Mutating a nanobody against 6-carboxy-5,6,7,8-tetrahydropterin synthase

An arginine on a loop of bacterial 6-carboxy-5,6,7,8-tetrahydropterin synthase marks the site considered here. In the starting model, it meets an aspartate, a phenylalanine and asparagines of a 118-residue nanobody, the binder. All structures and binding outcomes below are computed predictions, not measurements.

Target sequence: MRIYKEFKFDAAHRLTQVDEGHKCGNLHGHTFVLEVHLEGDVDPSRGWILDFNVLCDAVNPIMDQLDHSVLNDMEGIGNPTSENLSVWFWDKLKPQLPQLAQIVIKESPTSGCIYCGD

Starting nanobody: QVKLEESGGGLVQAGGSLRLSCAASGSISNIYIVGWFRQAPGKEREFVADIYTIHGGTYYADSVKGRFTIYRDNYKNTVYLQMNSLKPEDTAVYYCNALDTIKTRNYWGQGTQVTVSS

Residues are numbered sequentially along each chain, not by an antibody convention. The arginine is the target's Arg46, which forms a salt bridge with binder Asp50. The site also takes in a helical stretch around Val54, Asp57 and Ala58, and a segment from Pro95 to Gln99. Each mutant is made from the running best, initially the starting nanobody, and compared with it.

1. Consider Thr101→Ala/Asn106→Asp, both in the binder's CDR3. Thr101 grazes the target's Gln99, while Asn106 hydrogen-bonds to its Asp43, Ser45 and Arg46. The pair is predicted to worsen binding greatly and is not kept. The model cannot place the mutant reliably. Aspartate lacks the amide's hydrogen-bond donor and may suit this loop poorly, but the two mutations cannot be judged separately.

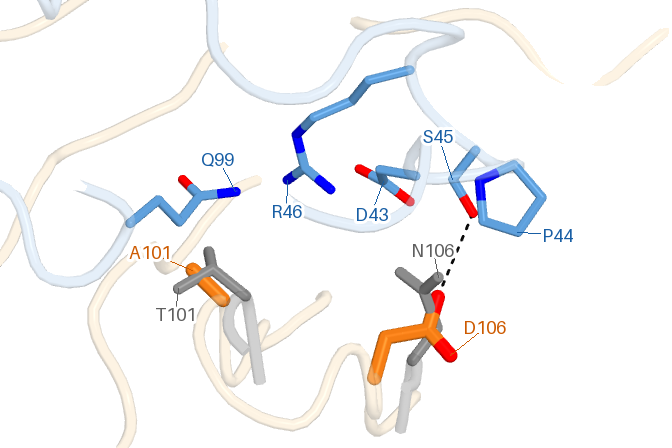
Thr101→Ala/Asn106→Asp near target Asp43, Ser45, Arg46 and Gln99, with old side chains gray, new ones orange and target residues blue. In every panel, a dashed line is a polar contact in that particular model; the text follows the consensus of the predictions, so the two can differ.

2. Tyr59→Lys replaces a CDR2 ring that rests on the target's Val54 and hydrogen-bonds to its Asp57. The predicted change in binding is a large decrease, and tyrosine stays. No dependable bound arrangement emerges. Lysine could in principle pair with the aspartate, but a flexible, charged chain is probably a poor substitute for a ring that both packs and holds a hydroxyl in place.

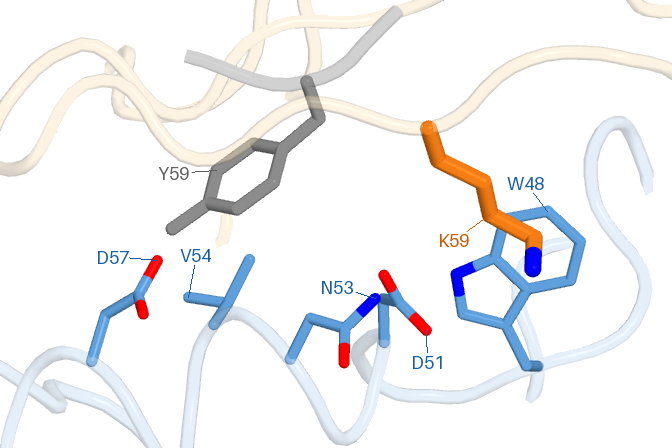
Tyr59→Lys beside target Asn53, Val54 and Asp57.

3. Tyr52→Met alters another CDR2 residue lying against the target's Val54. Per the model, it probably impairs recognition severely, so it is dropped. The mutant's position on the target is again uncertain. Methionine is hydrophobic too, which suggests that the breadth and rigidity of the ring matter here.

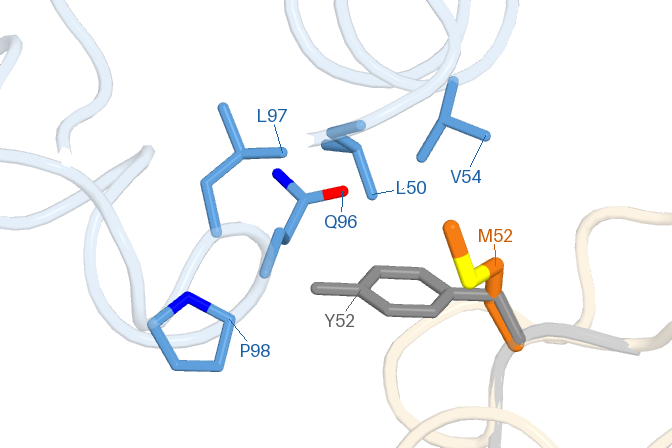
Tyr52→Met, laid onto the earlier design's pose, near target Leu50, Val54 and Gln96.

4. Take Thr101→Val, at the CDR3 position that only brushes the target's Gln99. It is predicted to improve binding and becomes the running best. Valine packs against Gln99, although binder Ile54 loses contact with target Pro98. Exchanging a hydroxyl for a methyl keeps the branched shape and plausibly gives a better match to the glutamine's nonpolar stem.

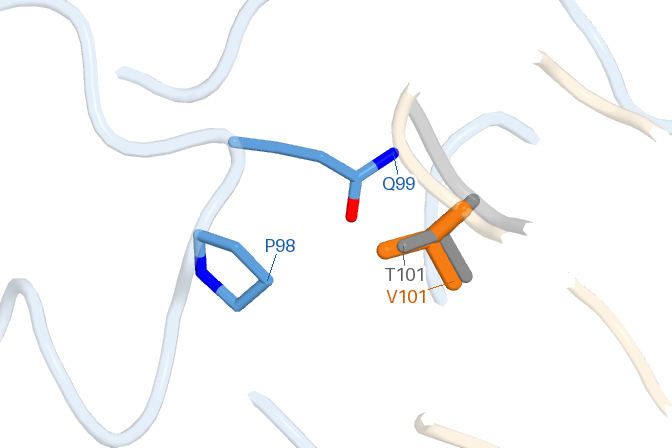
Thr101→Val next to target Pro98 and Gln99.

5. His55→Leu changes a CDR2 residue that makes only glancing contact with the target's Val54 and Gln96. Computed binding increases, and the mutation is carried forward. Leucine settles against target Ala58 and Gln96. Binder Tyr32 now also packs on Gln96 and hydrogen-bonds to its backbone, while binder Tyr59 loses a contact with target Asn53. The aliphatic side chain seems to fill the space between the two helical stretches better than the polar ring does.

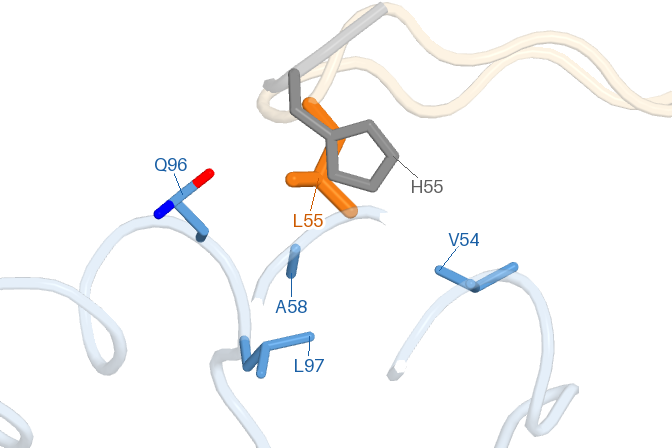
His55→Leu among target Val54, Ala58 and Gln96.

6. Tyr32→Ile/Ile102→Gln spans CDR1 and CDR3. Both original residues touch the target's Pro98, and Tyr32 also has its packing and backbone hydrogen bond at target Gln96. According to the model, the pair probably impairs recognition, and it is set aside. Both replacements still reach Pro98, but position 32 no longer engages Gln96. Elsewhere, binder Val101 leaves Pro98 and binder Leu99 meets target Arg46. Either mutation could be responsible.

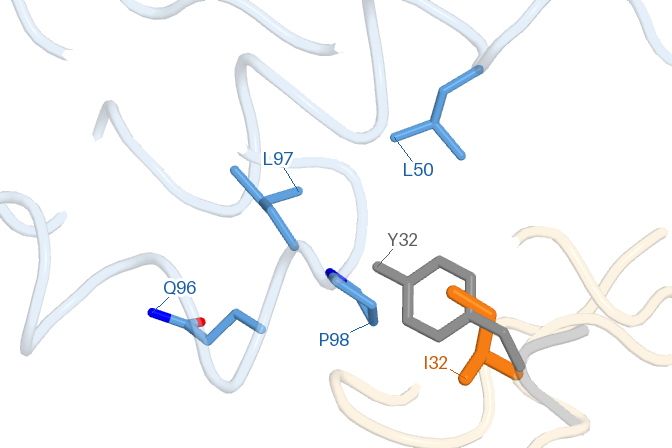
The Tyr32→Ile mutation of the double mutant, near target Gln96, Leu97 and Pro98.

7. Now consider Tyr32→Ile alone, removing the same ring from the target's Gln96 and Pro98. It is predicted to worsen binding, so Tyr32 remains. Isoleucine keeps only the Pro98 contact, and binder Tyr59 regains target Asn53. This mutation is thus harmful by itself, probably because a shorter side chain without a hydroxyl cannot reach or bond to Gln96.

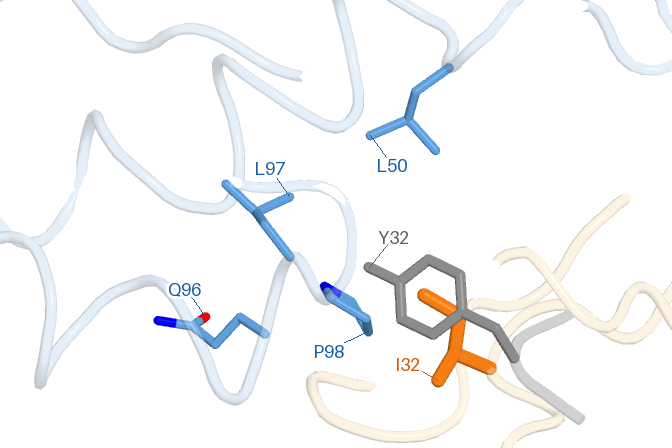
Tyr32→Ile near target Gln96, Leu97 and Pro98.

8. Ile102→Leu moves the branch of a CDR3 side chain that rests on the target's Pro98. The predicted change in binding is essentially none, and the running best stands. Leucine touches both Pro98 and Gln99, while binder Tyr32 stops packing on target Gln96. The gain and the loss may offset each other.

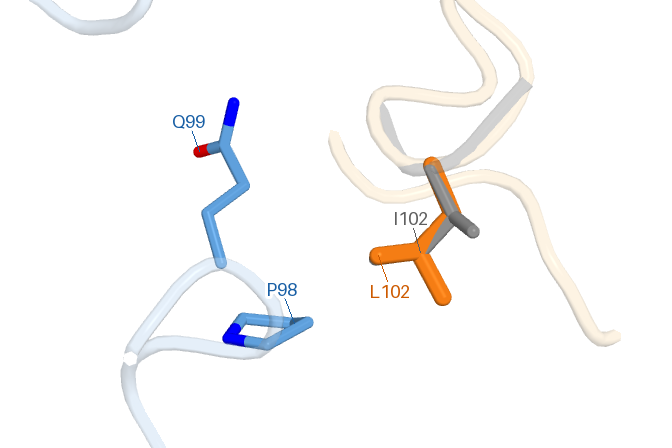
Ile102→Leu beside target Pro98 and Gln99.

9. Gly57→Leu adds a side chain at a CDR2 position with no lasting target contact. Per the model, it probably enhances recognition, and this mutant becomes the running best. The binder's Leu57 lies against the target's Asp57. It presumably covers the nonpolar part of that residue, using helix surface that glycine leaves bare.

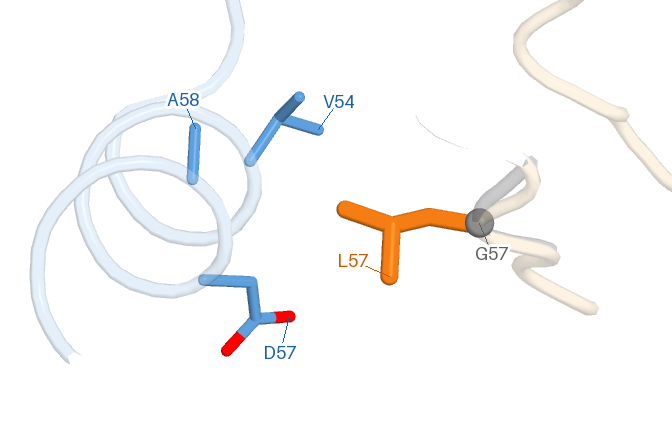
Gly57→Leu facing target Val54, Asp57 and Ala58.

10. Consider Ile102→Leu again, now with binder Leu57 present and the isoleucine still on the target's Pro98. It is expected to leave binding about the same and is not adopted. This time leucine touches Pro98 alone. The similar outcome in both backgrounds suggests that the proline accepts either branching pattern.

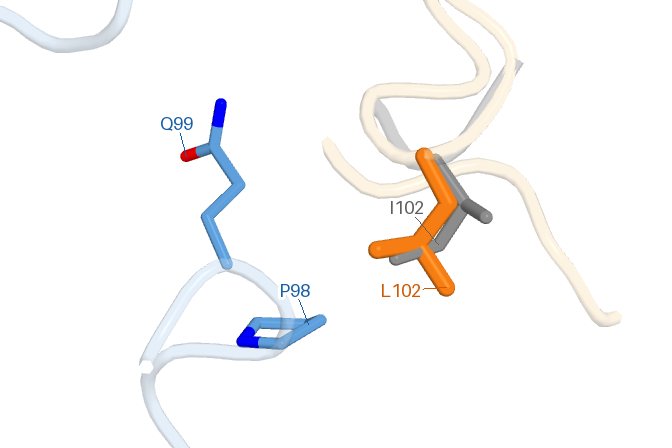
Ile102→Leu in the Leu57 background, beside target Pro98 and Gln99.

11. Asn106→Lys replaces the CDR3 amide that, in the running best, hydrogen-bonds to the target's Asp43 and Ser45. Predicted binding decreases sharply, and asparagine is retained. The model finds no trustworthy placement. Lysine might complement Asp43, but it is longer and brings positive charge near target Arg46. Read with mutant 1, this suggests a need for a compact, neutral group that both donates and accepts hydrogen bonds.

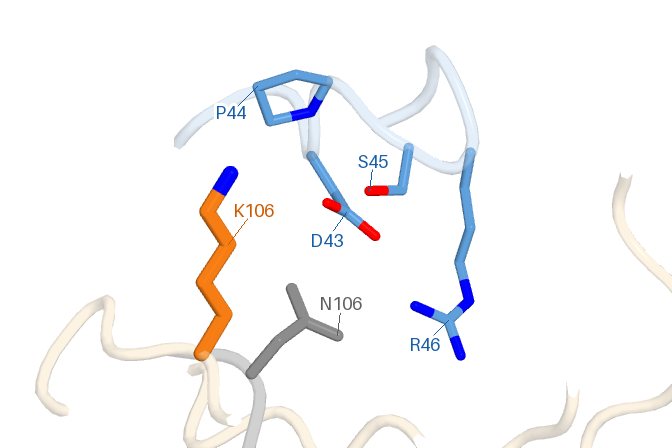
Asn106→Lys by target Asp43, Pro44, Ser45 and Arg46.

12. Ile28→Thr alters a CDR1 residue that does not consistently touch the target. In the model, it probably leaves recognition intact, and the running best is unchanged. Threonine also stays clear of the target, which likely explains the indifference. Binder Ile33 gains a contact with target Arg46, and binder Ile102 loses one with target Pro98.

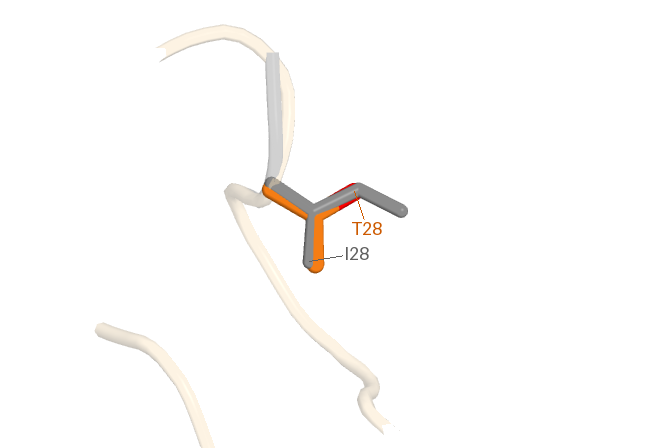
Ile28→Thr, with no target residue close enough to be drawn.

13. Take Leu99→Gly, which removes a CDR3 side chain packed against the target's Asp43. It is predicted to worsen binding and is discarded. Glycine makes no stable contact, and binder Ile102 slips off target Pro98. Binder Ile33, Asn97 and Asn106 pick up contacts with target Arg46, Ser45 and Pro44, respectively, but these apparently do not compensate. Glycine may both leave a gap and loosen CDR3.

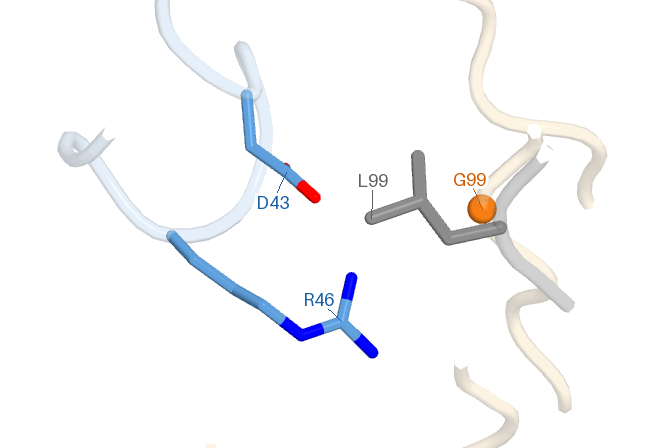
Leu99→Gly near target Asp43 and Arg46.

14. Leu55→Val shortens the CDR2 residue that bridges the target's Ala58 and Gln96. The computed change in binding is a large decrease, so leucine stays. Valine keeps Gln96 but falls short of Ala58, which the original histidine also misses. Hydrophobicity alone seems insufficient here without leucine's reach and shape.

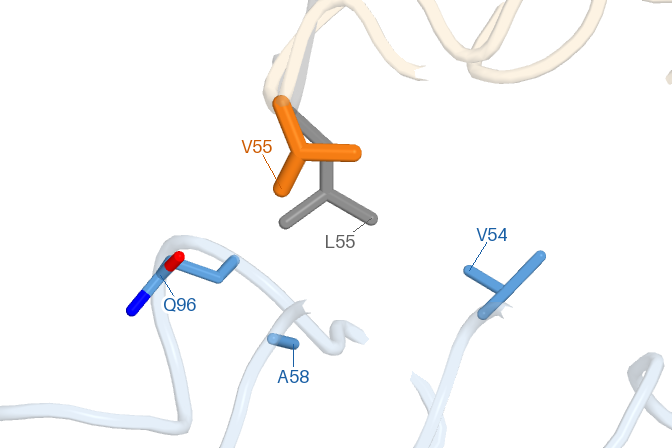
Leu55→Val among target Val54, Ala58 and Gln96.

15. Leu57→Tyr enlarges the CDR2 side chain resting on the target's Asp57. Per the model, it probably impairs recognition greatly, and it is not kept. Tyrosine still packs on Asp57 and even hydrogen-bonds to its backbone, so the contacts do not explain the loss. The ring may be too bulky for a position where leucine improves on glycine.

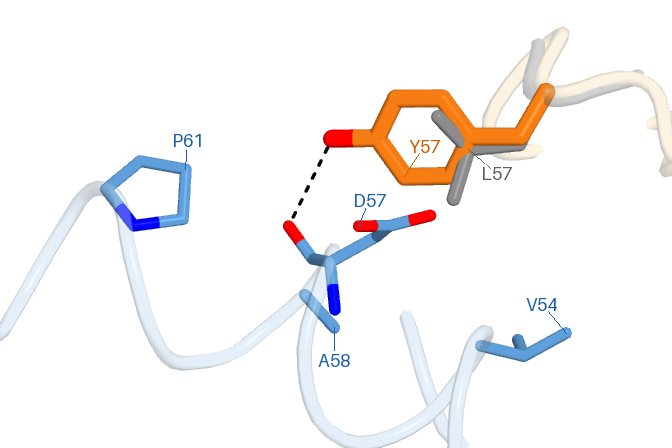
Leu57→Tyr near target Val54, Asp57, Ala58 and Pro61.

16. Consider Asn30→Asp/Thr53→Ile, in CDR1 and CDR2, where neither original residue holds a steady contact with the target. The pair is predicted to improve binding and is carried forward. Neither replacement contacts the target steadily either, though binder Ile102 gains target Gln99 and binder Val101 loses target Pro98. An indirect effect on loop shape is possible, but the contacts give no clear explanation, and neither mutation can be credited alone.

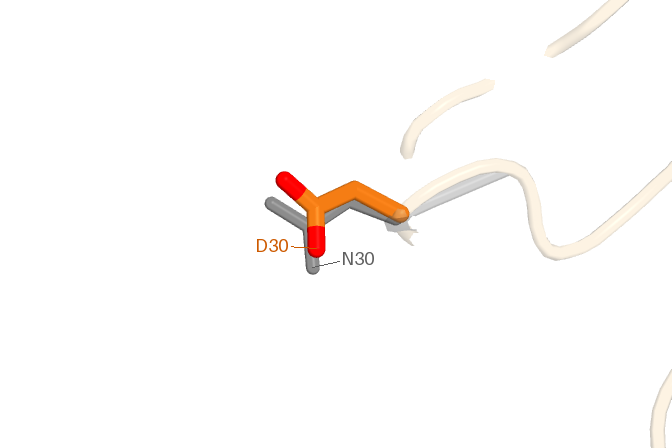
Asn30→Asp, one of the two mutations, with no target residue close enough to be drawn.

Mutant 16 is the best design overall, carrying Asn30→Asp/Thr53→Ile/His55→Leu/Gly57→Leu/Thr101→Val. It is predicted to bind far better than the starting nanobody, and its interface is modelled with confidence.

Final nanobody: QVKLEESGGGLVQAGGSLRLSCAASGSISDIYIVGWFRQAPGKEREFVADIYIILGLTYYADSVKGRFTIYRDNYKNTVYLQMNSLKPEDTAVYYCNALDVIKTRNYWGQGTQVTVSS

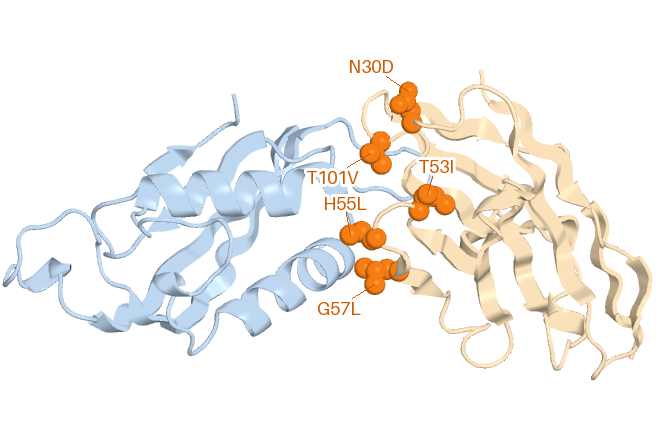
The whole final complex, with the target pale blue, the binder pale orange and side chains that differ from the start as orange spheres.

Against the target's Arg46 loop, the predictions favor a neutral amide at binder position 106, hydrogen-bonding to Asp43 and Ser45, and leucine at 99, covering Asp43. Binder Phe37, Asp50 and Asn97 surround Arg46 in both the starting and final models, though none is tested by mutation.

Along the target's Val54 to Ala58 stretch, they favor binder tyrosines at 52 and 59 and leucines at 55 and 57. At the target's Gln96 to Gln99 segment, they favor binder Tyr32 for its backbone hydrogen bond, valine at 101, and either isoleucine or leucine at 102. Binder Asp30 and Ile53 are supported only as a pair.

The predictions argue against trading these tyrosines for non-aromatic residues, shortening binder Leu55 or Leu99, putting a bulky ring at binder position 57, or introducing lysine at 59 or 106 merely because a target aspartate is nearby. They favor preserving the polar anchors and filling the space around them with aliphatic side chains of the appropriate length.